Interviewer: The target is small ribosomal subunit protein eS17 from the TACK group, possibly just one domain: MGKVRIGLVKRTARKLVEMYPDIFTEDFEHNKRIVSQLIETPSKKLRNQIAGYVTRLIRLYKRTGELQYLIEQQHAEEFRAALFQQQQEQPSGQAEQQSQQTQ

The starting binder is a nanobody: EVQLVESGGGLVQPGGSLRLSCAASDYISSLAEIGWYRQAPGKGREFVAAIIGRDITRYADSVKGRFTISRDNSKNTVYLQMNSLRAEDTAVYYCAAKLGVFSTSDYWGQGTQVTVSS

Where do they meet?

Designer: On a largely helical patch. Numbering each chain sequentially, without an antibody scheme, binder I52 and I56 in CDR2 cover target Y20, I23, I34 and L38, while V101 and F102 in CDR3 lie along the target helix from T12 to M19. Binder E33, D55 and R58 add polar contacts. Every structure and effect here is computed by a prediction model rather than measured.

Interviewer: Take S to D at position 103 and T to D at position 104, in CDR3, where neither residue has a steady target contact. Better binder, worse binder, or equivalent?

Designer: Predicted to be about equivalent, so the start remains the running best. Neither aspartate finds a lasting partner, which may explain it, although the pose shifts, bringing binder R58 to target E78 and binder V101 to target K15.

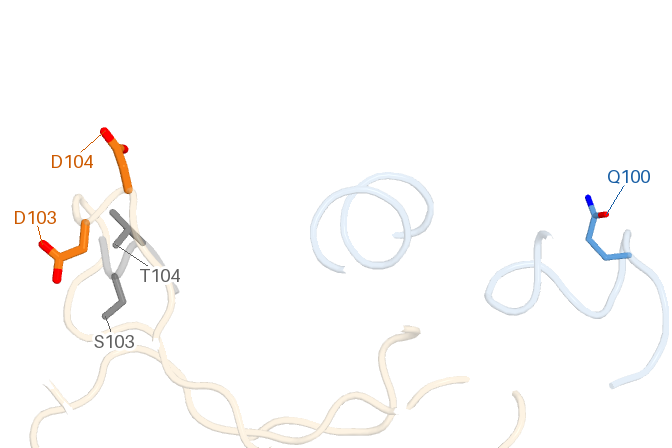
S to D at position 103 and T to D at position 104 with target Q100, showing old side chains in gray, new in orange and target residues in blue. Throughout, dashed lines are the polar contacts of just the one model drawn; a bond that most other predictions lack is treated as absent in the text.

Interviewer: Binder R58 touches target D22, I23 and Q74, and V101 rests on target L16, M19 and L38. Should I expect R to L at position 58 with V to Y at position 101 to boost binding?

Designer: No, expect a steep decline. No reliable pose emerges. Losing the salt bridge to target D22 or crowding in a large ring could be responsible.

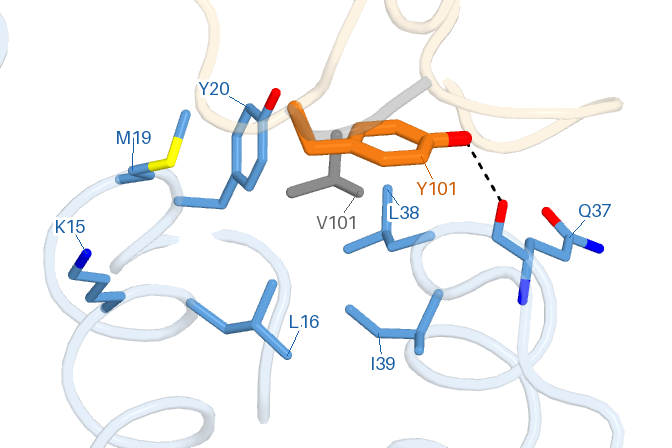
V to Y at position 101, with target L16, M19 and L38.

Interviewer: Would R to K at position 58, plus T to I at the unengaged position 104, beat the running best?

Designer: Probably not; they are predicted to be about even. Lysine keeps the salt bridge to target D22 but drops arginine's other contacts, and isoleucine finds no partner. Positive charge may suffice at this stage. Neither change is kept.

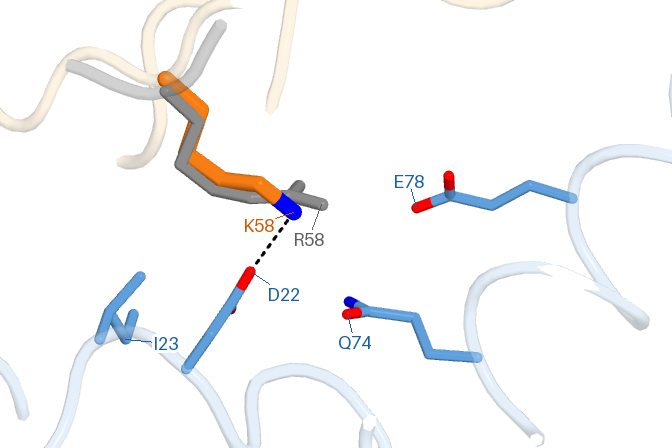
R to K at position 58, with target D22, I23, Q74 and E78.

Interviewer: What's the verdict on I to L at position 52, which sits against target Y20, I23 and L38?

Designer: Favourable: predicted binding improves, and this becomes the running best. Leucine keeps target Y20 and L38. In the shifted pose, binder I56 reaches target L38 and binder F102 reaches target L16 and I39, while binder K98 and V101 ease off target M19 and L16, respectively. Leucine's different branching may let its neighbours settle better.

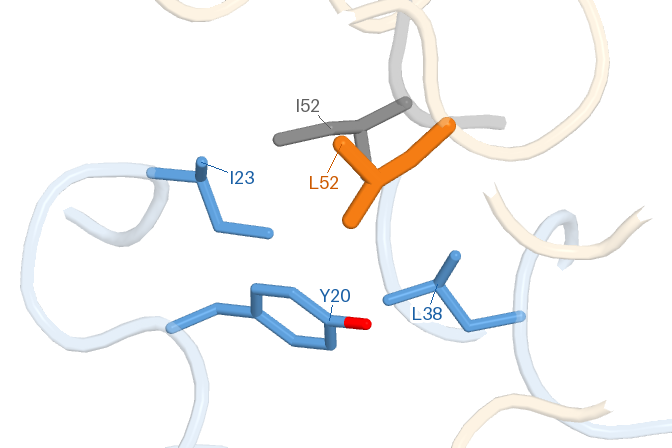
I to L at position 52, with target Y20, I23 and L38.

Interviewer: Binder F102 now lies against target K15, L16, M19 and I39. How does F to V at position 102 alter recognition?

Designer: Modelled recognition worsens greatly. Valine reaches only target K15, and binder L52 loses target L38 as the pose moves. Valine is hydrophobic, but probably too small to span this surface.

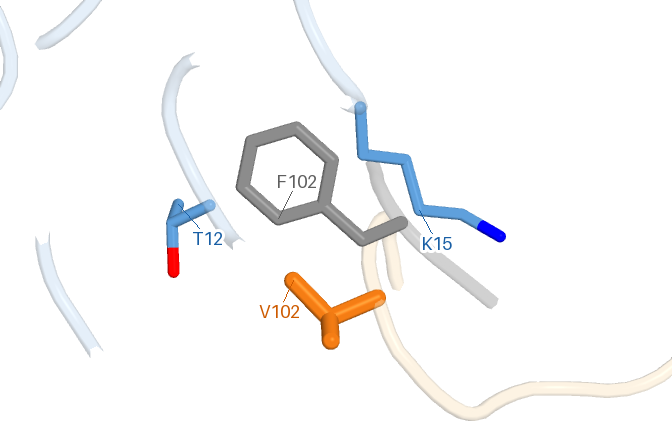
F to V at position 102, with target T12 and K15 and the old binder laid onto the new pose.

Interviewer: Evaluate F to Y at that same position 102, together with K to Y at position 98, which only grazes target M19 and Y20.

Designer: A far worse binder in the prediction. With no dependable pose, contacts cannot say which tyrosine is responsible.

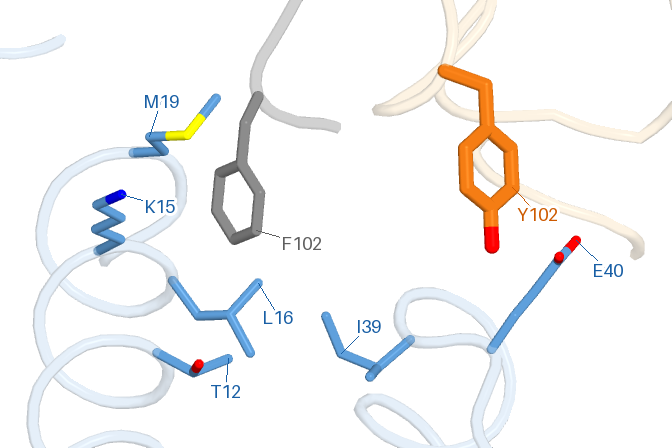
F to Y at position 102, laid onto the earlier pose, with target K15, L16, M19 and I39.

Interviewer: Binder L52 touches target Y20 and L38. Should I expect a boost from L to I at position 52, with F to N at position 102?

Designer: No, expect a decline. Isoleucine regains target I23, but binder I56 loses target L38, and asparagine merely brushes target K15. Undoing the leucine and removing the ring could both contribute.

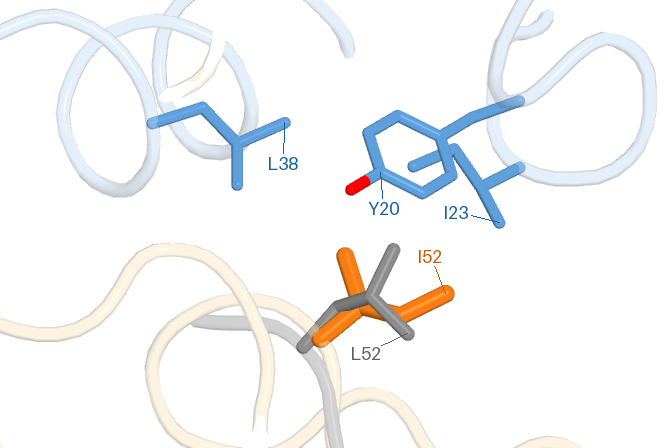
L to I at position 52, with target Y20, I23 and L38 and the old binder laid onto the new pose.

Interviewer: Binder I56 nestles among target I23, I34, Q37 and L38. If built, would I to V at position 56 beat the running best?

Designer: Probably not; it is predicted to fall far short. The pose shifts, and valine keeps only target I23 and I34. Isoleucine's extra carbon seems necessary to fill the space toward target Q37 and L38.

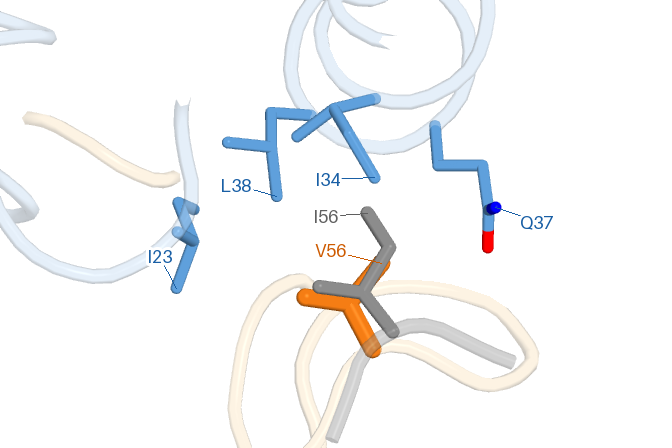
I to V at position 56, with target I23, I34, Q37 and L38.

Interviewer: What's the verdict on F to Q at position 102, replacing the ring over target L16, M19 and I39?

Designer: Unfavourable, with weaker predicted binding. Glutamine only skims target K15, though binder V101 regains target L16. A flexible, polar side chain is probably a poor cover for this hydrophobic patch.

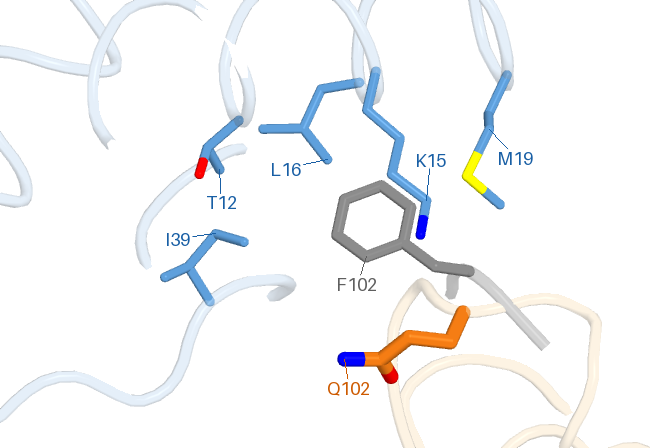
F to Q at position 102, with target K15, L16, M19 and I39.

Interviewer: Binder E33, in CDR1, hydrogen bonds to target Y20, and binder D55 to target Q37. How do E to Y at position 33 and D to T at position 55 alter recognition?

Designer: Predicted recognition worsens sharply, and the binder cannot be placed with confidence. Disrupted hydrogen bonds are a plausible cause, but neither change can be singled out.

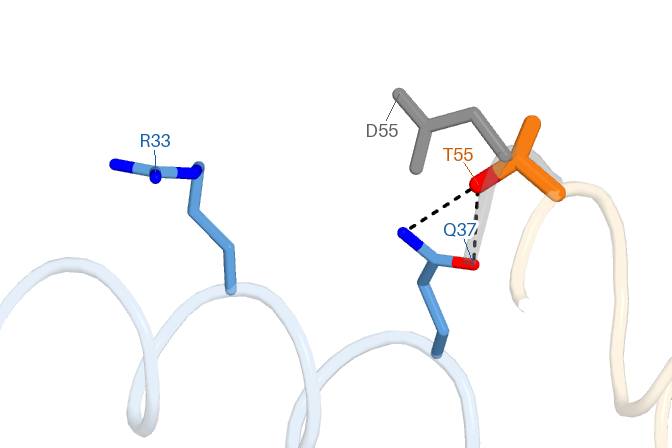
D to T at position 55, with target R33 and Q37.

Interviewer: Back at the ring covering target L16, M19 and I39, evaluate F to S at position 102: better, worse or equivalent?

Designer: Much worse, as modelled. The pose shifts and serine hardly reaches even target K15. Like valine, it presumably leaves the patch uncovered.

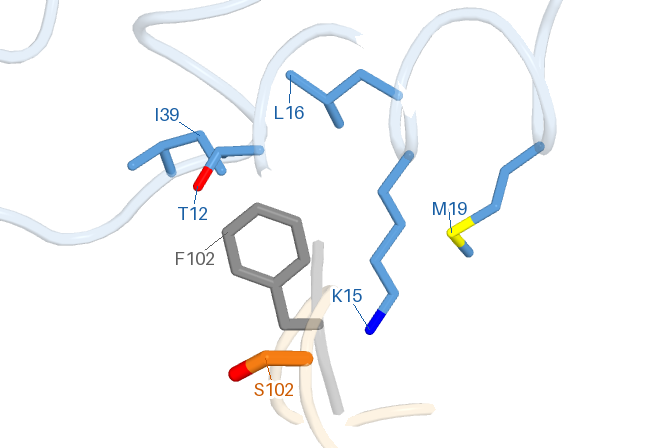
F to S at position 102, with target K15, L16, M19 and I39.

Interviewer: Should I expect L to D at position 52, against target Y20 and L38, to boost binding?

Designer: No, expect a large decline. There is no trustworthy pose to inspect, but burying a charge against nonpolar side chains is usually costly.

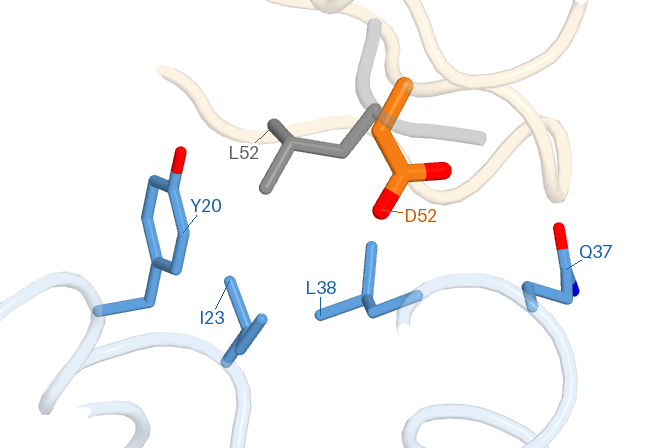
L to D at position 52, laid onto the earlier pose, with target Y20, I23 and L38.

Interviewer: Binder T104 and D106, in CDR3, have no steady partners. Would T to W at position 104 with D to Y at position 106 beat the running best?

Designer: Most likely, yes, by a wide predicted margin. This becomes the running best, retaining L52. Tryptophan lies against target M19 and E77, tyrosine meets target A81, and the shifted pose lets binder framework R45 form a salt bridge with target E89. The rings appear to extend the interface along another helix, though their shares cannot be separated.

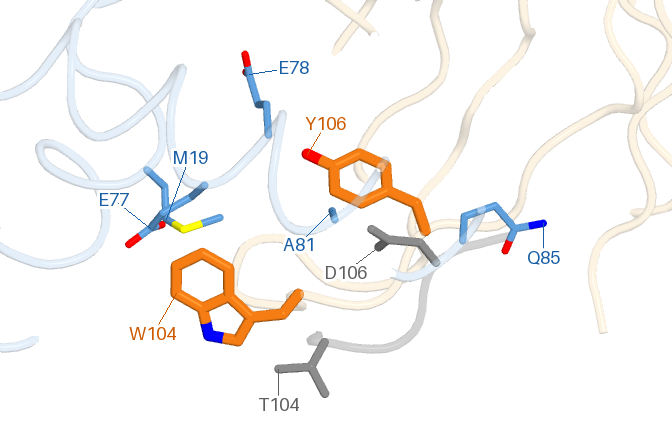
T to W at position 104 and D to Y at position 106, with target M19, E77 and A81.

Interviewer: Binder D55 now pairs with target R33 and Q37, while R58 forms salt bridges with target D22 and E78 and touches target Y20, I23 and Q74. What's the verdict on D to A at position 55 with R to M at position 58?

Designer: Very unfavourable, with much weaker computed binding. Alanine just brushes target Q37, and methionine keeps only target I23. Binder R45, F47 and W104 also lose contacts. Removing the charge pairs is the likely cost.

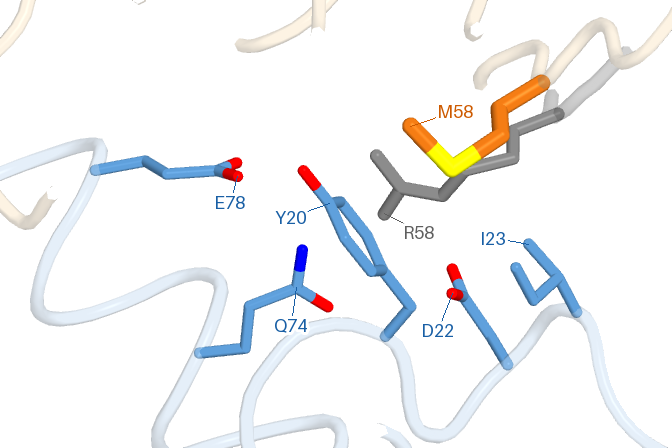
R to M at position 58, with target D22, I23, Q74 and E78.

Interviewer: Binder G53 grazes target Q37 and L38, and Y106 rests on target A81. How do G to Y at position 53 and Y to F at position 106 alter recognition?

Designer: It is predicted to worsen greatly. The new tyrosine meets target Q37 and the phenylalanine target E78. Binder R45 loses target E89, and binder E33 comes close to the like-charged target E78. That rearrangement may explain the loss, and either change could drive it.

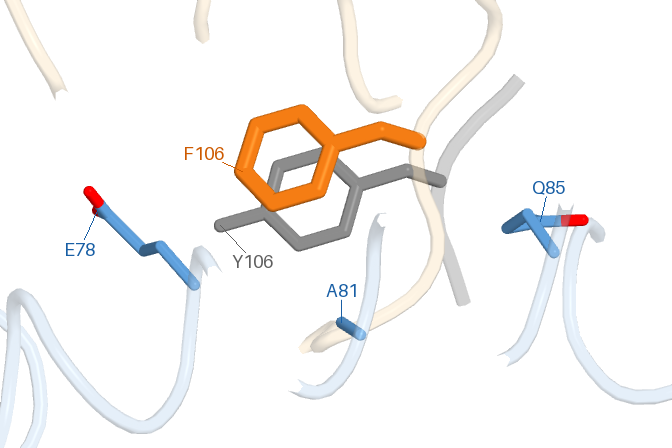
Y to F at position 106, with target E78, A81 and Q85.

Interviewer: Evaluate S to F at position 29, a CDR1 residue with no lasting target contact.

Designer: A worse binder, by prediction. Phenylalanine makes no steady contact either, so the contacts don't explain this result.

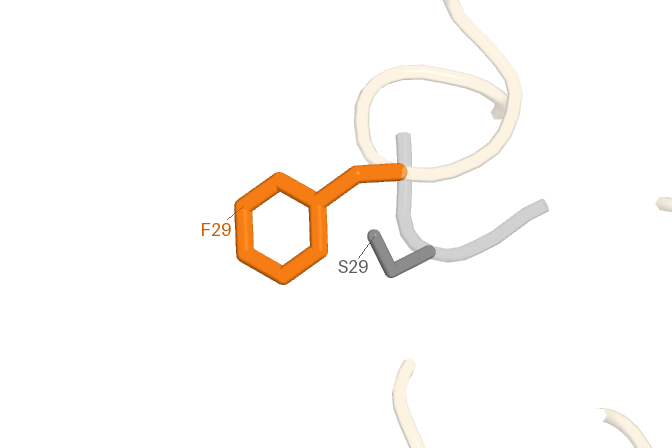
S to F at position 29, with no target residue close enough to draw.

Interviewer: Should I expect a boost from R to H at position 58, where arginine bridges target D22 and E78?

Designer: No, expect a severe drop. Histidine hydrogen bonds to target D22 and touches target I23, but the pose shifts and binder R45, F47 and I56 lose contacts. Shorter and mostly neutral, it probably cannot replace the salt bridges.

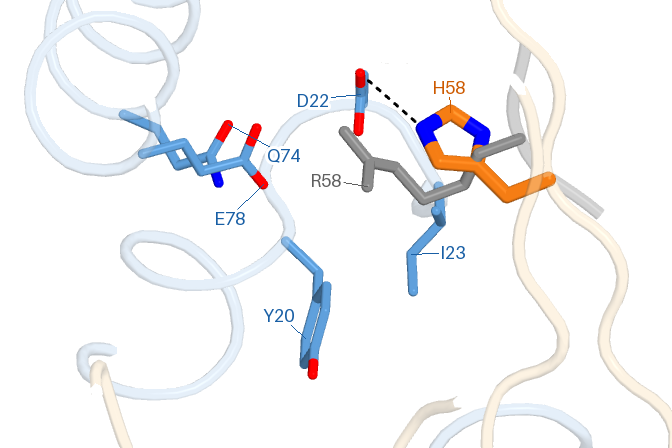
R to H at position 58, with target D22, I23, Q74 and E78.

Interviewer: Would R to N at position 58, between those same target acids, beat the running best?

Designer: Probably not; the prediction leaves it far behind. Asparagine also hydrogen bonds to target D22 and touches target I23, but misses target Q74 and E78. Charge and reach again seem to matter.

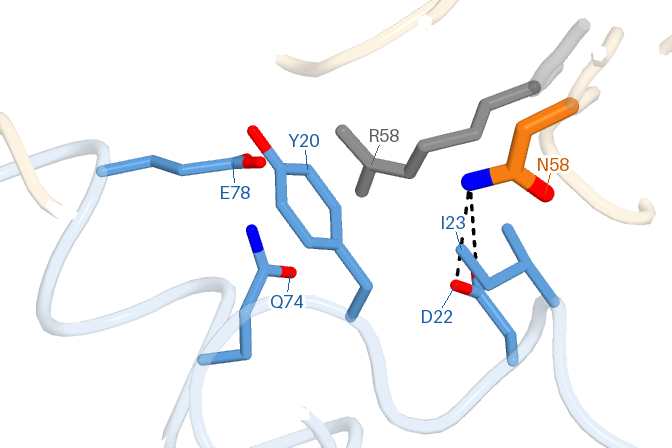
R to N at position 58, with target D22, I23, Q74 and E78.

Interviewer: Which design is best overall?

Designer: The one carrying I to L at position 52, T to W at position 104 and D to Y at position 106. It is predicted to bind far better than the start, with a confidently modelled interface: EVQLVESGGGLVQPGGSLRLSCAASDYISSLAEIGWYRQAPGKGREFVAAILGRDITRYADSVKGRFTISRDNSKNTVYLQMNSLRAEDTAVYYCAAKLGVFSWSYYWGQGTQVTVSS

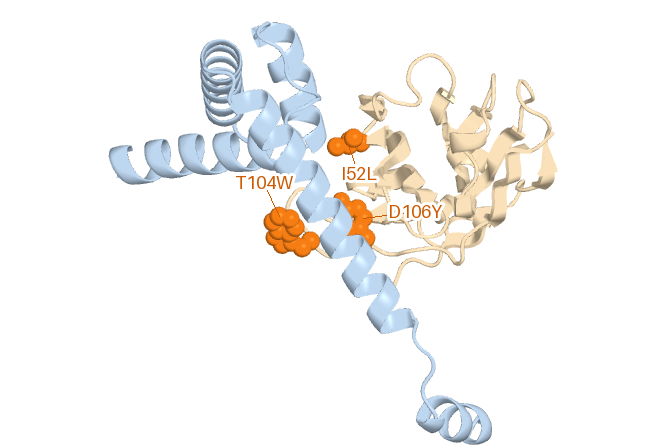
The whole final complex, with the target pale blue, the binder pale orange and side chains that differ from the start as orange spheres.

Interviewer: So what does this target want from a binder?

Designer: The predictions favor a closely fitted hydrophobic centre: leucine at 52 against target Y20 and L38, isoleucine at 56 reaching from target I23 to L38, and phenylalanine at 102 over target L16, M19 and I39.

Around it, they favor a long, positive side chain at 58 for target D22 and E78. Arginine serves there, and lysine held level only in an early paired variant. Binder W104 and Y106 together widen the interface toward target E77 and A81, with framework contacts farther along that helix. Binder E33, G53 and D55 look worth keeping, though each was changed only alongside another residue.

The predictions argue against smaller or polar side chains in the centre, a charge at 52, and neutral replacements at 58.